The target is the N-terminal SAM-like domain of an Acidovorax phage integrase: MPVAYLRQLALALERTKNAVRVTHTYQLALVQWLWSRGYIEAKISAMAASSRAAAEVLGITGLGQQLIGPQA

The starting binder is an antibody Fv, numbered sequentially along each chain: VH: QVQLTESGPGLVAPSQSLSITCTVSGFSLTSYNVHWVRQPPGKGLEWLVVIQHSGSTEYNSALKSRLSISKDNSKSQVFLKMNSLQTDDTAMYYCARIDAMDYWGQGTTLTVSS VL: DIELTQSPATLSVTPGDSVSLSCRASQSIYEALHWYQQKSHESPRLLIKYVNILESGIPSRFSGSGSGTDFTLSINSVETEDFGMYFCQQDLSLRTTFGGGTKLEIK

A model of the two together, with the target as the first chain:
């Protein structure tokens, strides 16, 4: 689910204190879903949609933070 | 503070084109998507189009041949055009941020009549 | 496109009654379902996002439930300010859609 994945991204960004690289096909679809709605800051590679596509999630936007609310 | 304000012609003859401007303040069009939604008198809400923060667009499939959307990020303006107006295009037209958000303009009424 | 069917079209109730409004999706939308209230001559107002997350400032008598294709908005003890139109919205797709609405009216 995109909202559940947004929570996972927020936790991963906090743990690494760095960008989160996403290469798995299903997770890339979730990143695209979140990015197209303005919930995350990301750099998305569109060179090859099937095999070499990647995203670097840089952060959660203010809109994204409002969607997932306070984290425990 | 976030505001969206629609400005349109009010009354238009059949077969003419509609042009409506949404002027936004309190946020950047490079950070948020803006939607257009219309509501015929006494009827429900019909989503028309979105222009994304990236500039990409998605259209209501039934209306796509008659709609176009664009924006000017530096002027904080979003532009909706609809061609070949008919009387059943009479409605209140809203621009809004509704990606799990609750910012609507006050709406602008379009009446299509001879 | 994803169709949302709201029922009933009209609910006539007395203040103090508890009511439930139904929204059904033509395909699974998971939890990407939101509820709006609209009073006469006003813009819609978001009540609940993602099925059951109450928007700030919305009274706790409003609640939402459901998943997949079947969703419910519940109002516990309707107050006079609650009469008006209620719309569901899905945003699983960028081509978001609204249901046809339920009118909540007195009596």
């Amino acid at each position: 689910m995109p909202v559940a994945y947004l929570r996972q991204l927020a936790l991963a960004l906090e743990r690494t204190k760095n960008a989160v690289r996403v290469t798995h096909t299903y997770q890339l679809a979730l990143v695209q879903w979140l990015w197209s709605r303005g919930y995350i800051e990301a750099k998305i590679s569109a060179m090859a949609a099937s095999s070499r596509a990647a995203a670097e999630v840089l952060g959660i936007t203010g809109l994204g933070q409002q969607l997932i609310g306070p984290q425990a | 503070q976030v505001q969206l304000t629609e400005s349109g012609p009010g009354l238009v003859a059949p077969s003419q084109s509609l042009s409506i401007t949404c002027t936004v303040s309190g946020f950047s069009l490079t950070s948020y998507n803006v939607h257009w939604v219309r509501q015929p008198p006494g009827k429900g809400l019909e989503w028309l189009v979105v222009i994304q923060h990236s500039g990409s667009t998605e259209y209501n499939s039934a209306l796509k041949s008659r709609l176009s959307i664009s924006k000017d990020n530096s002027k904080s303006q979003v532009f909706l055009k609809m061609n070949s107006l008919q009387t059943d295009d009479t409605a209140m037209y809203y621009c809004a941020r509704i990606d799990a958000m609750d910012y609507w303009g006050q709406g602008t009424t379009l009446t299509v009549s001879s | 496109d994803i169709e949302l069917t709201q029922s009933p079209a009209t609910l006539s109730v007395t203040p103090g009654d508890s009511v439930s409004l139904s929204c059904r999706a033509s395909q699974s939308i998971y939890e990407a379902l939101h509820w709006y209230q609209q009073k006469s001559h006003e813009s819609p107002r978001l009540l609940i996002k993602y099925v059951n997350i109450l928007e700030s400032g919305i009274p706790s008598r409003f609640s939402g439930s459901g998943s997949g294709t079947d969703f419910t908005l519940s109002i516990n003890s309707v107050e006079t300010e609650d009469f008006g139109m209620y719309f569901c919205q899905q945003d699983l797709s960028l081509r978001t859609t609204f249901g046809g609405g339920t009118k909540l009216e007195i009596k």

The site spans the target's N-terminus, the stretch from Trp33 to Tyr39, and the helical residues Leu63 and Leu67. Every structure and binding outcome here comes from prediction rather than measurement.

## Variant 1: heavy-chain S31Q

Heavy-chain Ser31, in CDR-H1, only grazes target Gly38. At first pass, S31Q seems neutral for predicted binding and is not kept. Glutamine also just grazes Gly38, so its extra length apparently finds no partner.

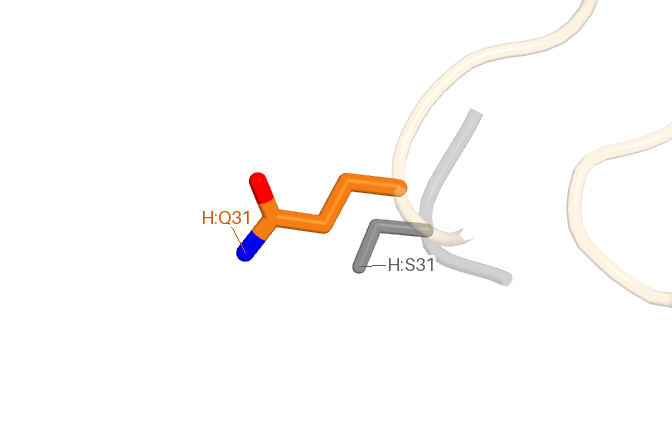
Heavy-chain S31Q, with the old side chain gray and the new one orange; target residues are blue in these close-ups, but none is near enough here. These views use one predicted model apiece and draw its polar contacts as dashes; the text goes by what most predictions agree on, which may be fewer bonds.

## Variant 2: heavy-chain Q52L

Heavy-chain Gln52, in CDR-H2, lightly touches target Ser36. By the model's reckoning, Q52L binds more weakly than the best design so far. No reliable pose emerges. So faint a contact explains little, though this spot may prefer a polar side chain.

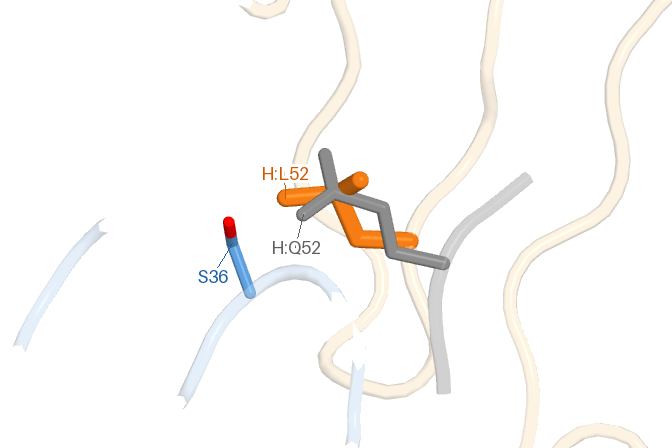
Heavy-chain Q52L beside target Ser36.

## Variant 3: light-chain L92M+T96S

In CDR-L3, light-chain Leu92 makes backbone hydrogen bonds with target Trp33 and Arg37, while Thr96 has no steady target contact. The computed verdict is a much better binder, and both mutations are carried forward.

Met92 keeps the hydrogen bonds and packs against Trp33, Ser96 makes no steady contact, and heavy-chain Ala100 now rests on target Tyr39. Flexible methionine may fit the tryptophan ring better, but neither mutation can be credited alone.

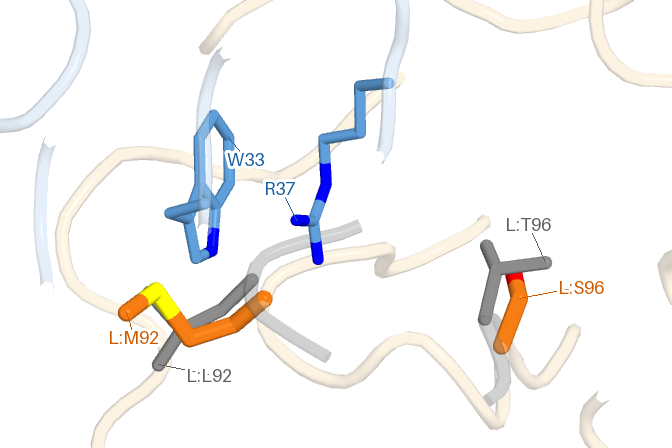
Light-chain L92M+T96S with target Trp33 and Arg37.

## Variant 4: heavy-chain D99N

Heavy-chain Asp99, in CDR-H3, now only brushes target Arg37, Tyr39 and Leu63. Relative to the best design so far, D99N is predicted to favor complex formation, so it is kept.

Asn99 packs against Arg37, although heavy-chain Ala100 and Met101 lose their packing on Tyr39 and Leu63. The aspartate had no salt bridge, and a neutral amide may be cheaper to bury.

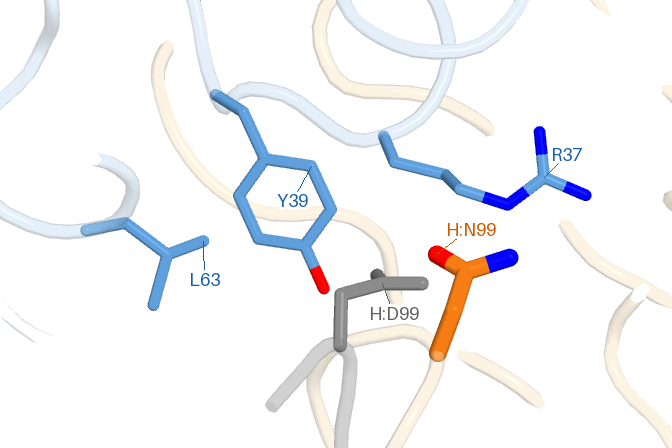
Heavy-chain D99N with target Arg37, Tyr39 and Leu63.

## Variant 5: light-chain E31R

Light-chain Glu31, in CDR-L1, hydrogen-bonds to the backbone of target Met1 and Val3 and packs against Met1. With E31R, the binder is expected to hold the target far more loosely. The model cannot place it confidently. Arginine is longer and cannot accept hydrogen bonds through its side chain, probably a poor match for backbone NH groups.

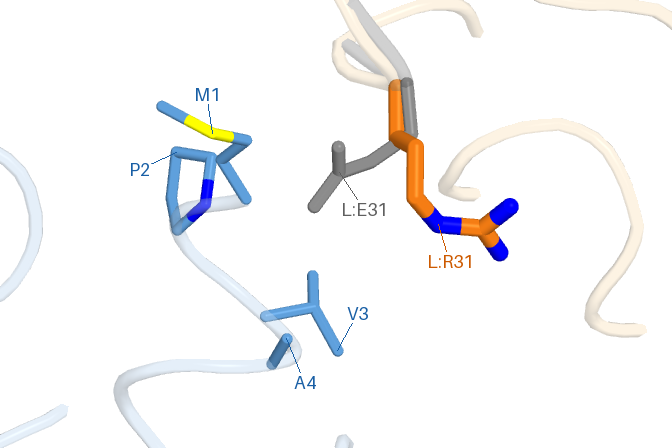
Light-chain E31R laid onto the earlier pose, beside target Met1 to Ala4.

## Variant 6: heavy-chain I98T + light-chain E31Q

Heavy-chain Ile98 packs against target Leu63, and light-chain Glu31 holds the target's N-terminal backbone. Together the mutations seem to leave predicted binding unchanged, and neither is kept.

Thr98 still packs against Leu63, while Gln31 merely brushes Met1. Glutamate's charge thus looks dispensable if its shape and polarity remain, although the two effects could offset each other.

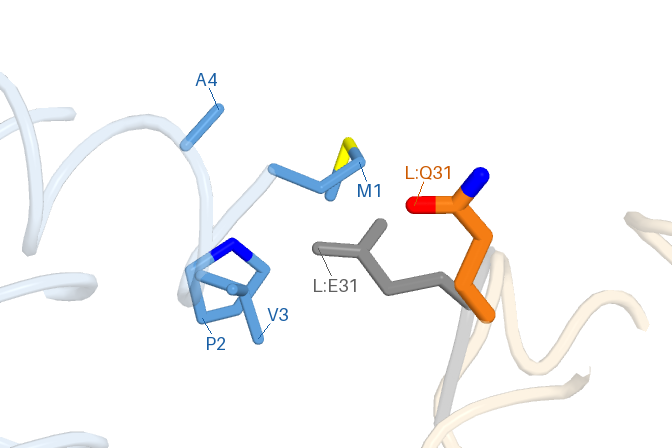
Light-chain E31Q beside target Met1 to Ala4.

## Variant 7: light-chain M92F

Light-chain Met92 makes backbone hydrogen bonds with target Trp33 and Arg37. The model rates M92F about as good a binder as the best design so far, and methionine stays. Phe92 keeps both bonds, which suggests they tolerate different large hydrophobic side chains.

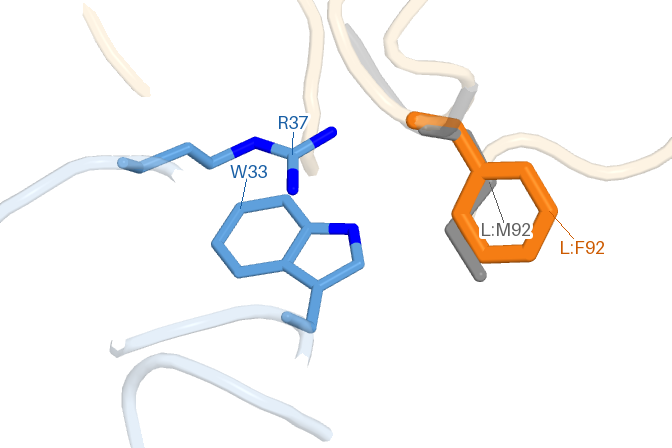
Light-chain M92F with target Trp33 and Arg37.

## Variant 8: heavy-chain H53I

Heavy-chain His53, in CDR-H2, packs against target Trp35 and hydrogen-bonds to its backbone. The prediction for H53I is a much worse binder, with no dependable pose. Histidine offers a flat ring and polar nitrogens together, and branched, nonpolar isoleucine probably replaces neither.

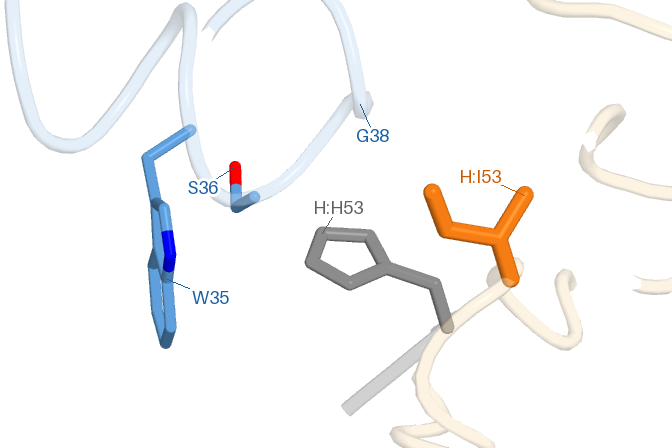
Heavy-chain H53I with target Trp35, Ser36 and Gly38.

## Variant 9: heavy-chain Y32N

Heavy-chain Tyr32, in CDR-H1, packs against target Leu63. In the model, Y32N favors complex formation, and it joins the best design so far.

Asn32 only grazes Leu63, and light-chain Tyr30 loses its packing on target Met1. These losses do not explain the gain, though a smaller residue might let neighboring loops settle better.

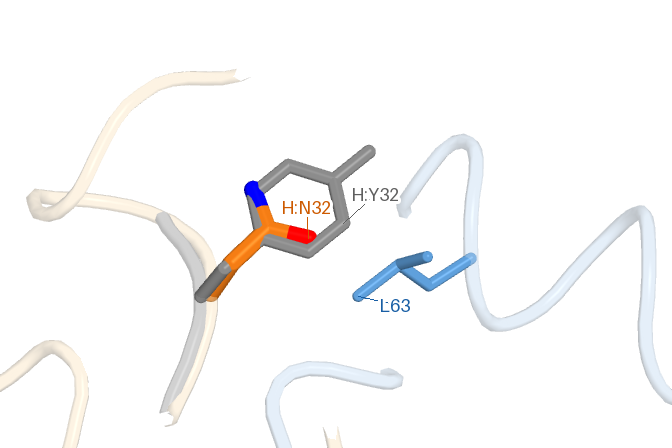
Heavy-chain Y32N beside target Leu63.

## Variant 10: light-chain Y50D

Light-chain Tyr50, in CDR-L2, packs against target Val3, Trp33, Tyr39 and Leu67 and hydrogen-bonds to Tyr39. With Y50D, predicted binding is far looser, and the pose becomes uncertain. Aspartate likely fails to fill this largely hydrophobic patch, while also bringing a charge into it.

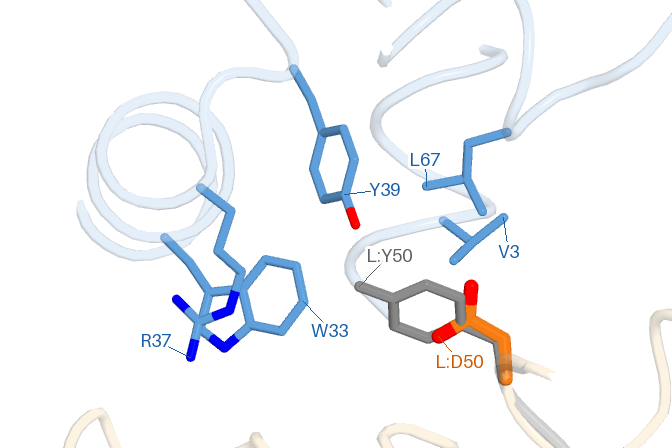
Light-chain Y50D laid onto the earlier pose, with target Val3, Trp33, Arg37, Tyr39 and Leu67.

## Variant 11: heavy-chain S31D + light-chain D91S

Heavy-chain Ser31 brushes target Gly38 and Leu63. Light-chain Asp91, in CDR-L3, engages target Arg37 through a salt bridge, packing and a backbone hydrogen bond. The pair seems to hurt predicted binding badly.

No trustworthy pose results. Losing the salt bridge is a plausible cause, but the new heavy-chain charge may contribute too.

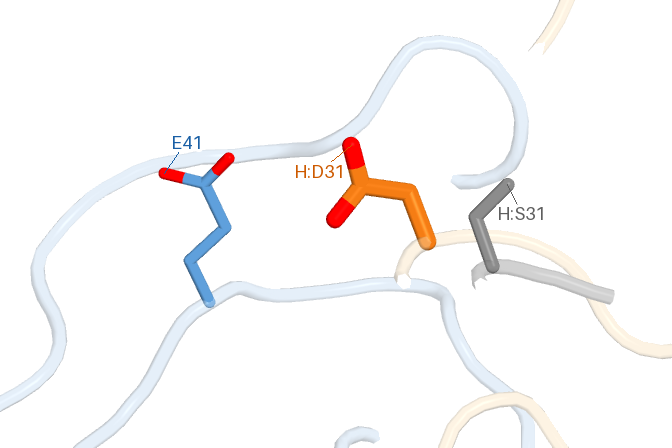
Heavy-chain S31D near target Glu41.

## Variant 12: heavy-chain R97N

Heavy-chain Arg97, at the base of CDR-H3, makes only slight contact with target Leu63. By the model's estimate, R97N is a far weaker binder.

Asn97 has no steady target contact. Light-chain Tyr50 stops packing against Tyr39, while light-chain Tyr30 regains Met1. Such indirect shifts suggest that arginine supports the loop's shape, as it often does in antibodies.

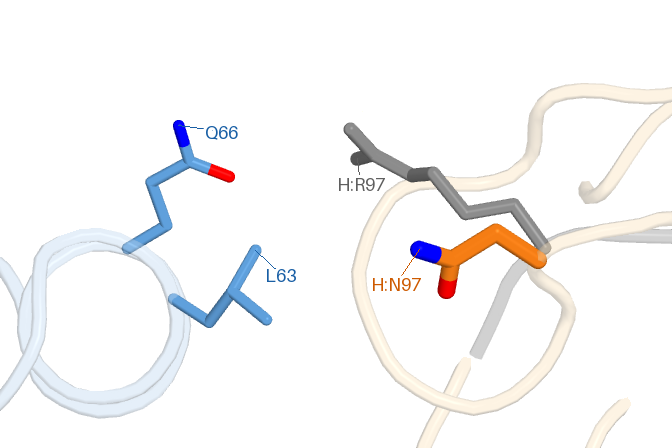
Heavy-chain R97N with target Leu63 and Gln66.

## Variant 13: light-chain E31I

Light-chain Glu31 now packs against target Met1 and hydrogen-bonds to the Val3 backbone. E31I is computed to be a much worse binder.

Ile31 packs against Val3 without the hydrogen bond, and light-chain framework Lys49 loses its contact with target Leu67. Taken with arginine and glutamine, this suggests a need for a polar side chain of glutamate's size.

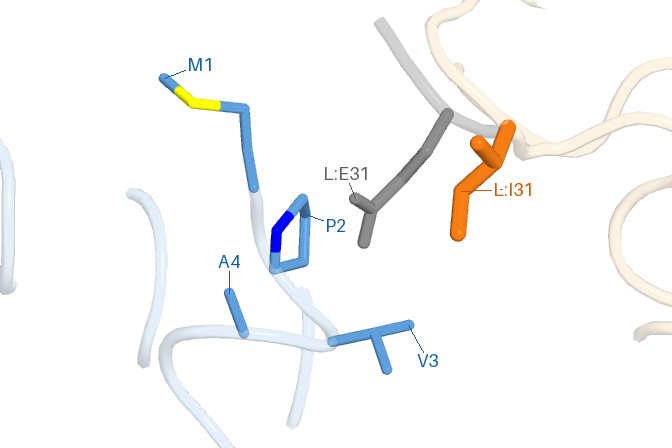
Light-chain E31I beside target Met1 to Ala4.

## Variant 14: light-chain D91Q+M92R

Light-chain Asp91 forms the salt bridge with target Arg37, and Met92 makes backbone hydrogen bonds with Trp33 and Arg37. Relative to the best design so far, the pair is predicted to strongly disfavor complex formation.

The model finds no convincing pose. Removing an acid and adding a base beside Arg37 probably turns attraction into repulsion, though the two contributions cannot be separated.

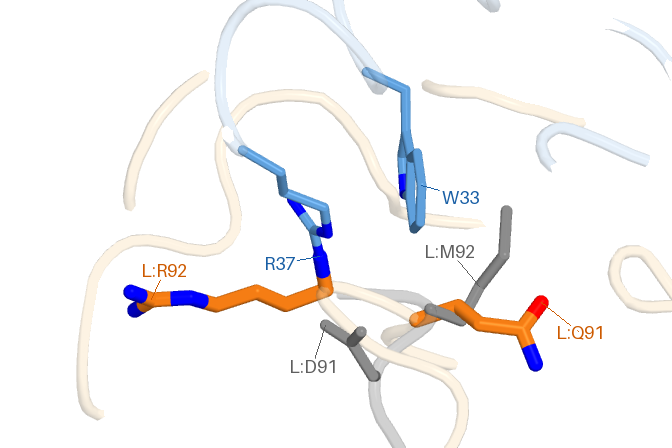
Light-chain D91Q+M92R with target Trp33 and Arg37.

## Variant 15: light-chain Y50G

Light-chain Tyr50 lies against target Val3, Trp33, Tyr39 and Leu67. With Y50G, the modelled grip on the target is far looser.

Gly50 makes no steady contact, and light-chain Lys49 loses Leu67. Heavy-chain Asn99 gains hydrogen bonds to Tyr39 and the Arg37 backbone, and light-chain Tyr30 packs against Met1, but these do not compensate. Since uncharged glycine fares poorly, like aspartate, the missing ring is the likely common cause.

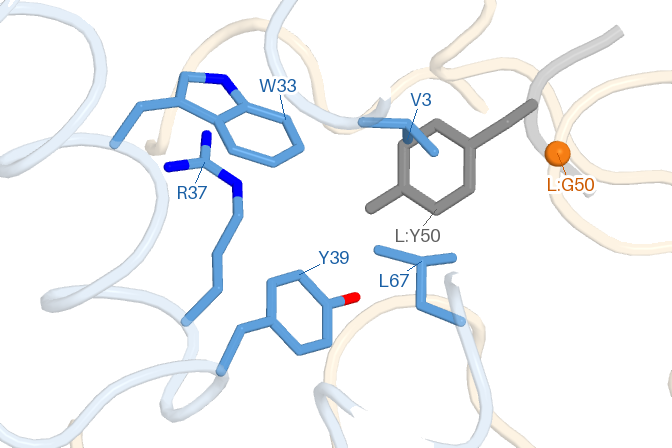
Light-chain Y50G with target Val3, Trp33, Arg37, Tyr39 and Leu67.

## Variant 16: heavy-chain N33R+I98R

Heavy-chain Asn33 hydrogen-bonds to the backbone of target Ser36, and heavy-chain Ile98 packs against Leu63. Together these mutations appear to weaken predicted binding sharply.

No reliable pose is found. Two long, positive side chains may crowd the interface and repel Arg37, but either could be responsible.

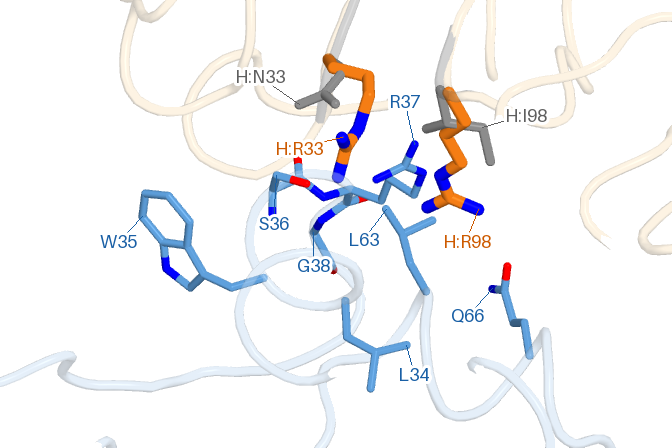
Heavy-chain N33R+I98R laid onto the earlier pose, with target Leu34 to Gly38, Leu63 and Gln66.

## The resulting design

The best design overall is variant 9, carrying heavy-chain Y32N+D99N and light-chain L92M+T96S. It is predicted to bind far better than the starting antibody, with a confidently modelled interface.

Its sequence is: VH: QVQLTESGPGLVAPSQSLSITCTVSGFSLTSNNVHWVRQPPGKGLEWLVVIQHSGSTEYNSALKSRLSISKDNSKSQVFLKMNSLQTDDTAMYYCARINAMDYWGQGTTLTVSS VL: DIELTQSPATLSVTPGDSVSLSCRASQSIYEALHWYQQKSHESPRLLIKYVNILESGIPSRFSGSGSGTDFTLSINSVETEDFGMYFCQQDMSLRSTFGGGTKLEIK

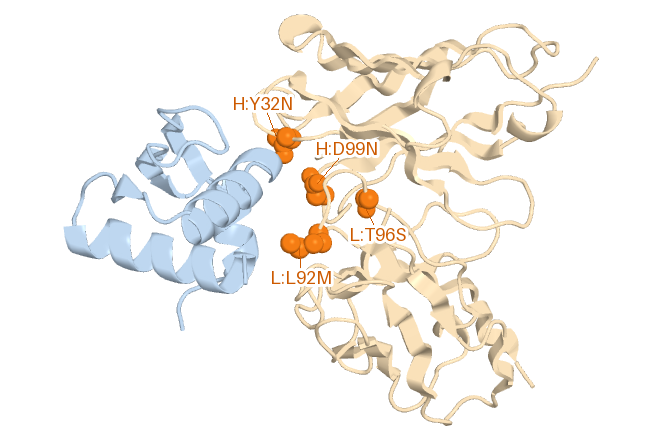
The final complex, with the target pale blue, the binder pale orange and the mutated side chains as orange spheres.

## What this target wants

On the light chain, the predictions favor aromatic Tyr50 against target Val3, Trp33, Tyr39 and Leu67, and glutamate, or possibly glutamine, at position 31 facing the target's N-terminus. They also favor keeping acidic Asp91 beside target Arg37, although it is never changed alone. Position 92 accepts methionine or phenylalanine, with Ser96 present.

On the heavy chain, they favor His53 against target Trp35, Asn33 at the Ser36 backbone, neutral Asn99 against Arg37, and isoleucine or perhaps threonine at position 98 against Leu63. Asparagine is preferred to tyrosine at position 32, and Gln52 and Arg97 are worth keeping despite their faint contacts.

The predictions argue against stripping rings from the Trp35 and Tyr39 contacts, trading polar anchors for hydrophobic side chains, and adding arginines around target Arg37 or the N-terminus.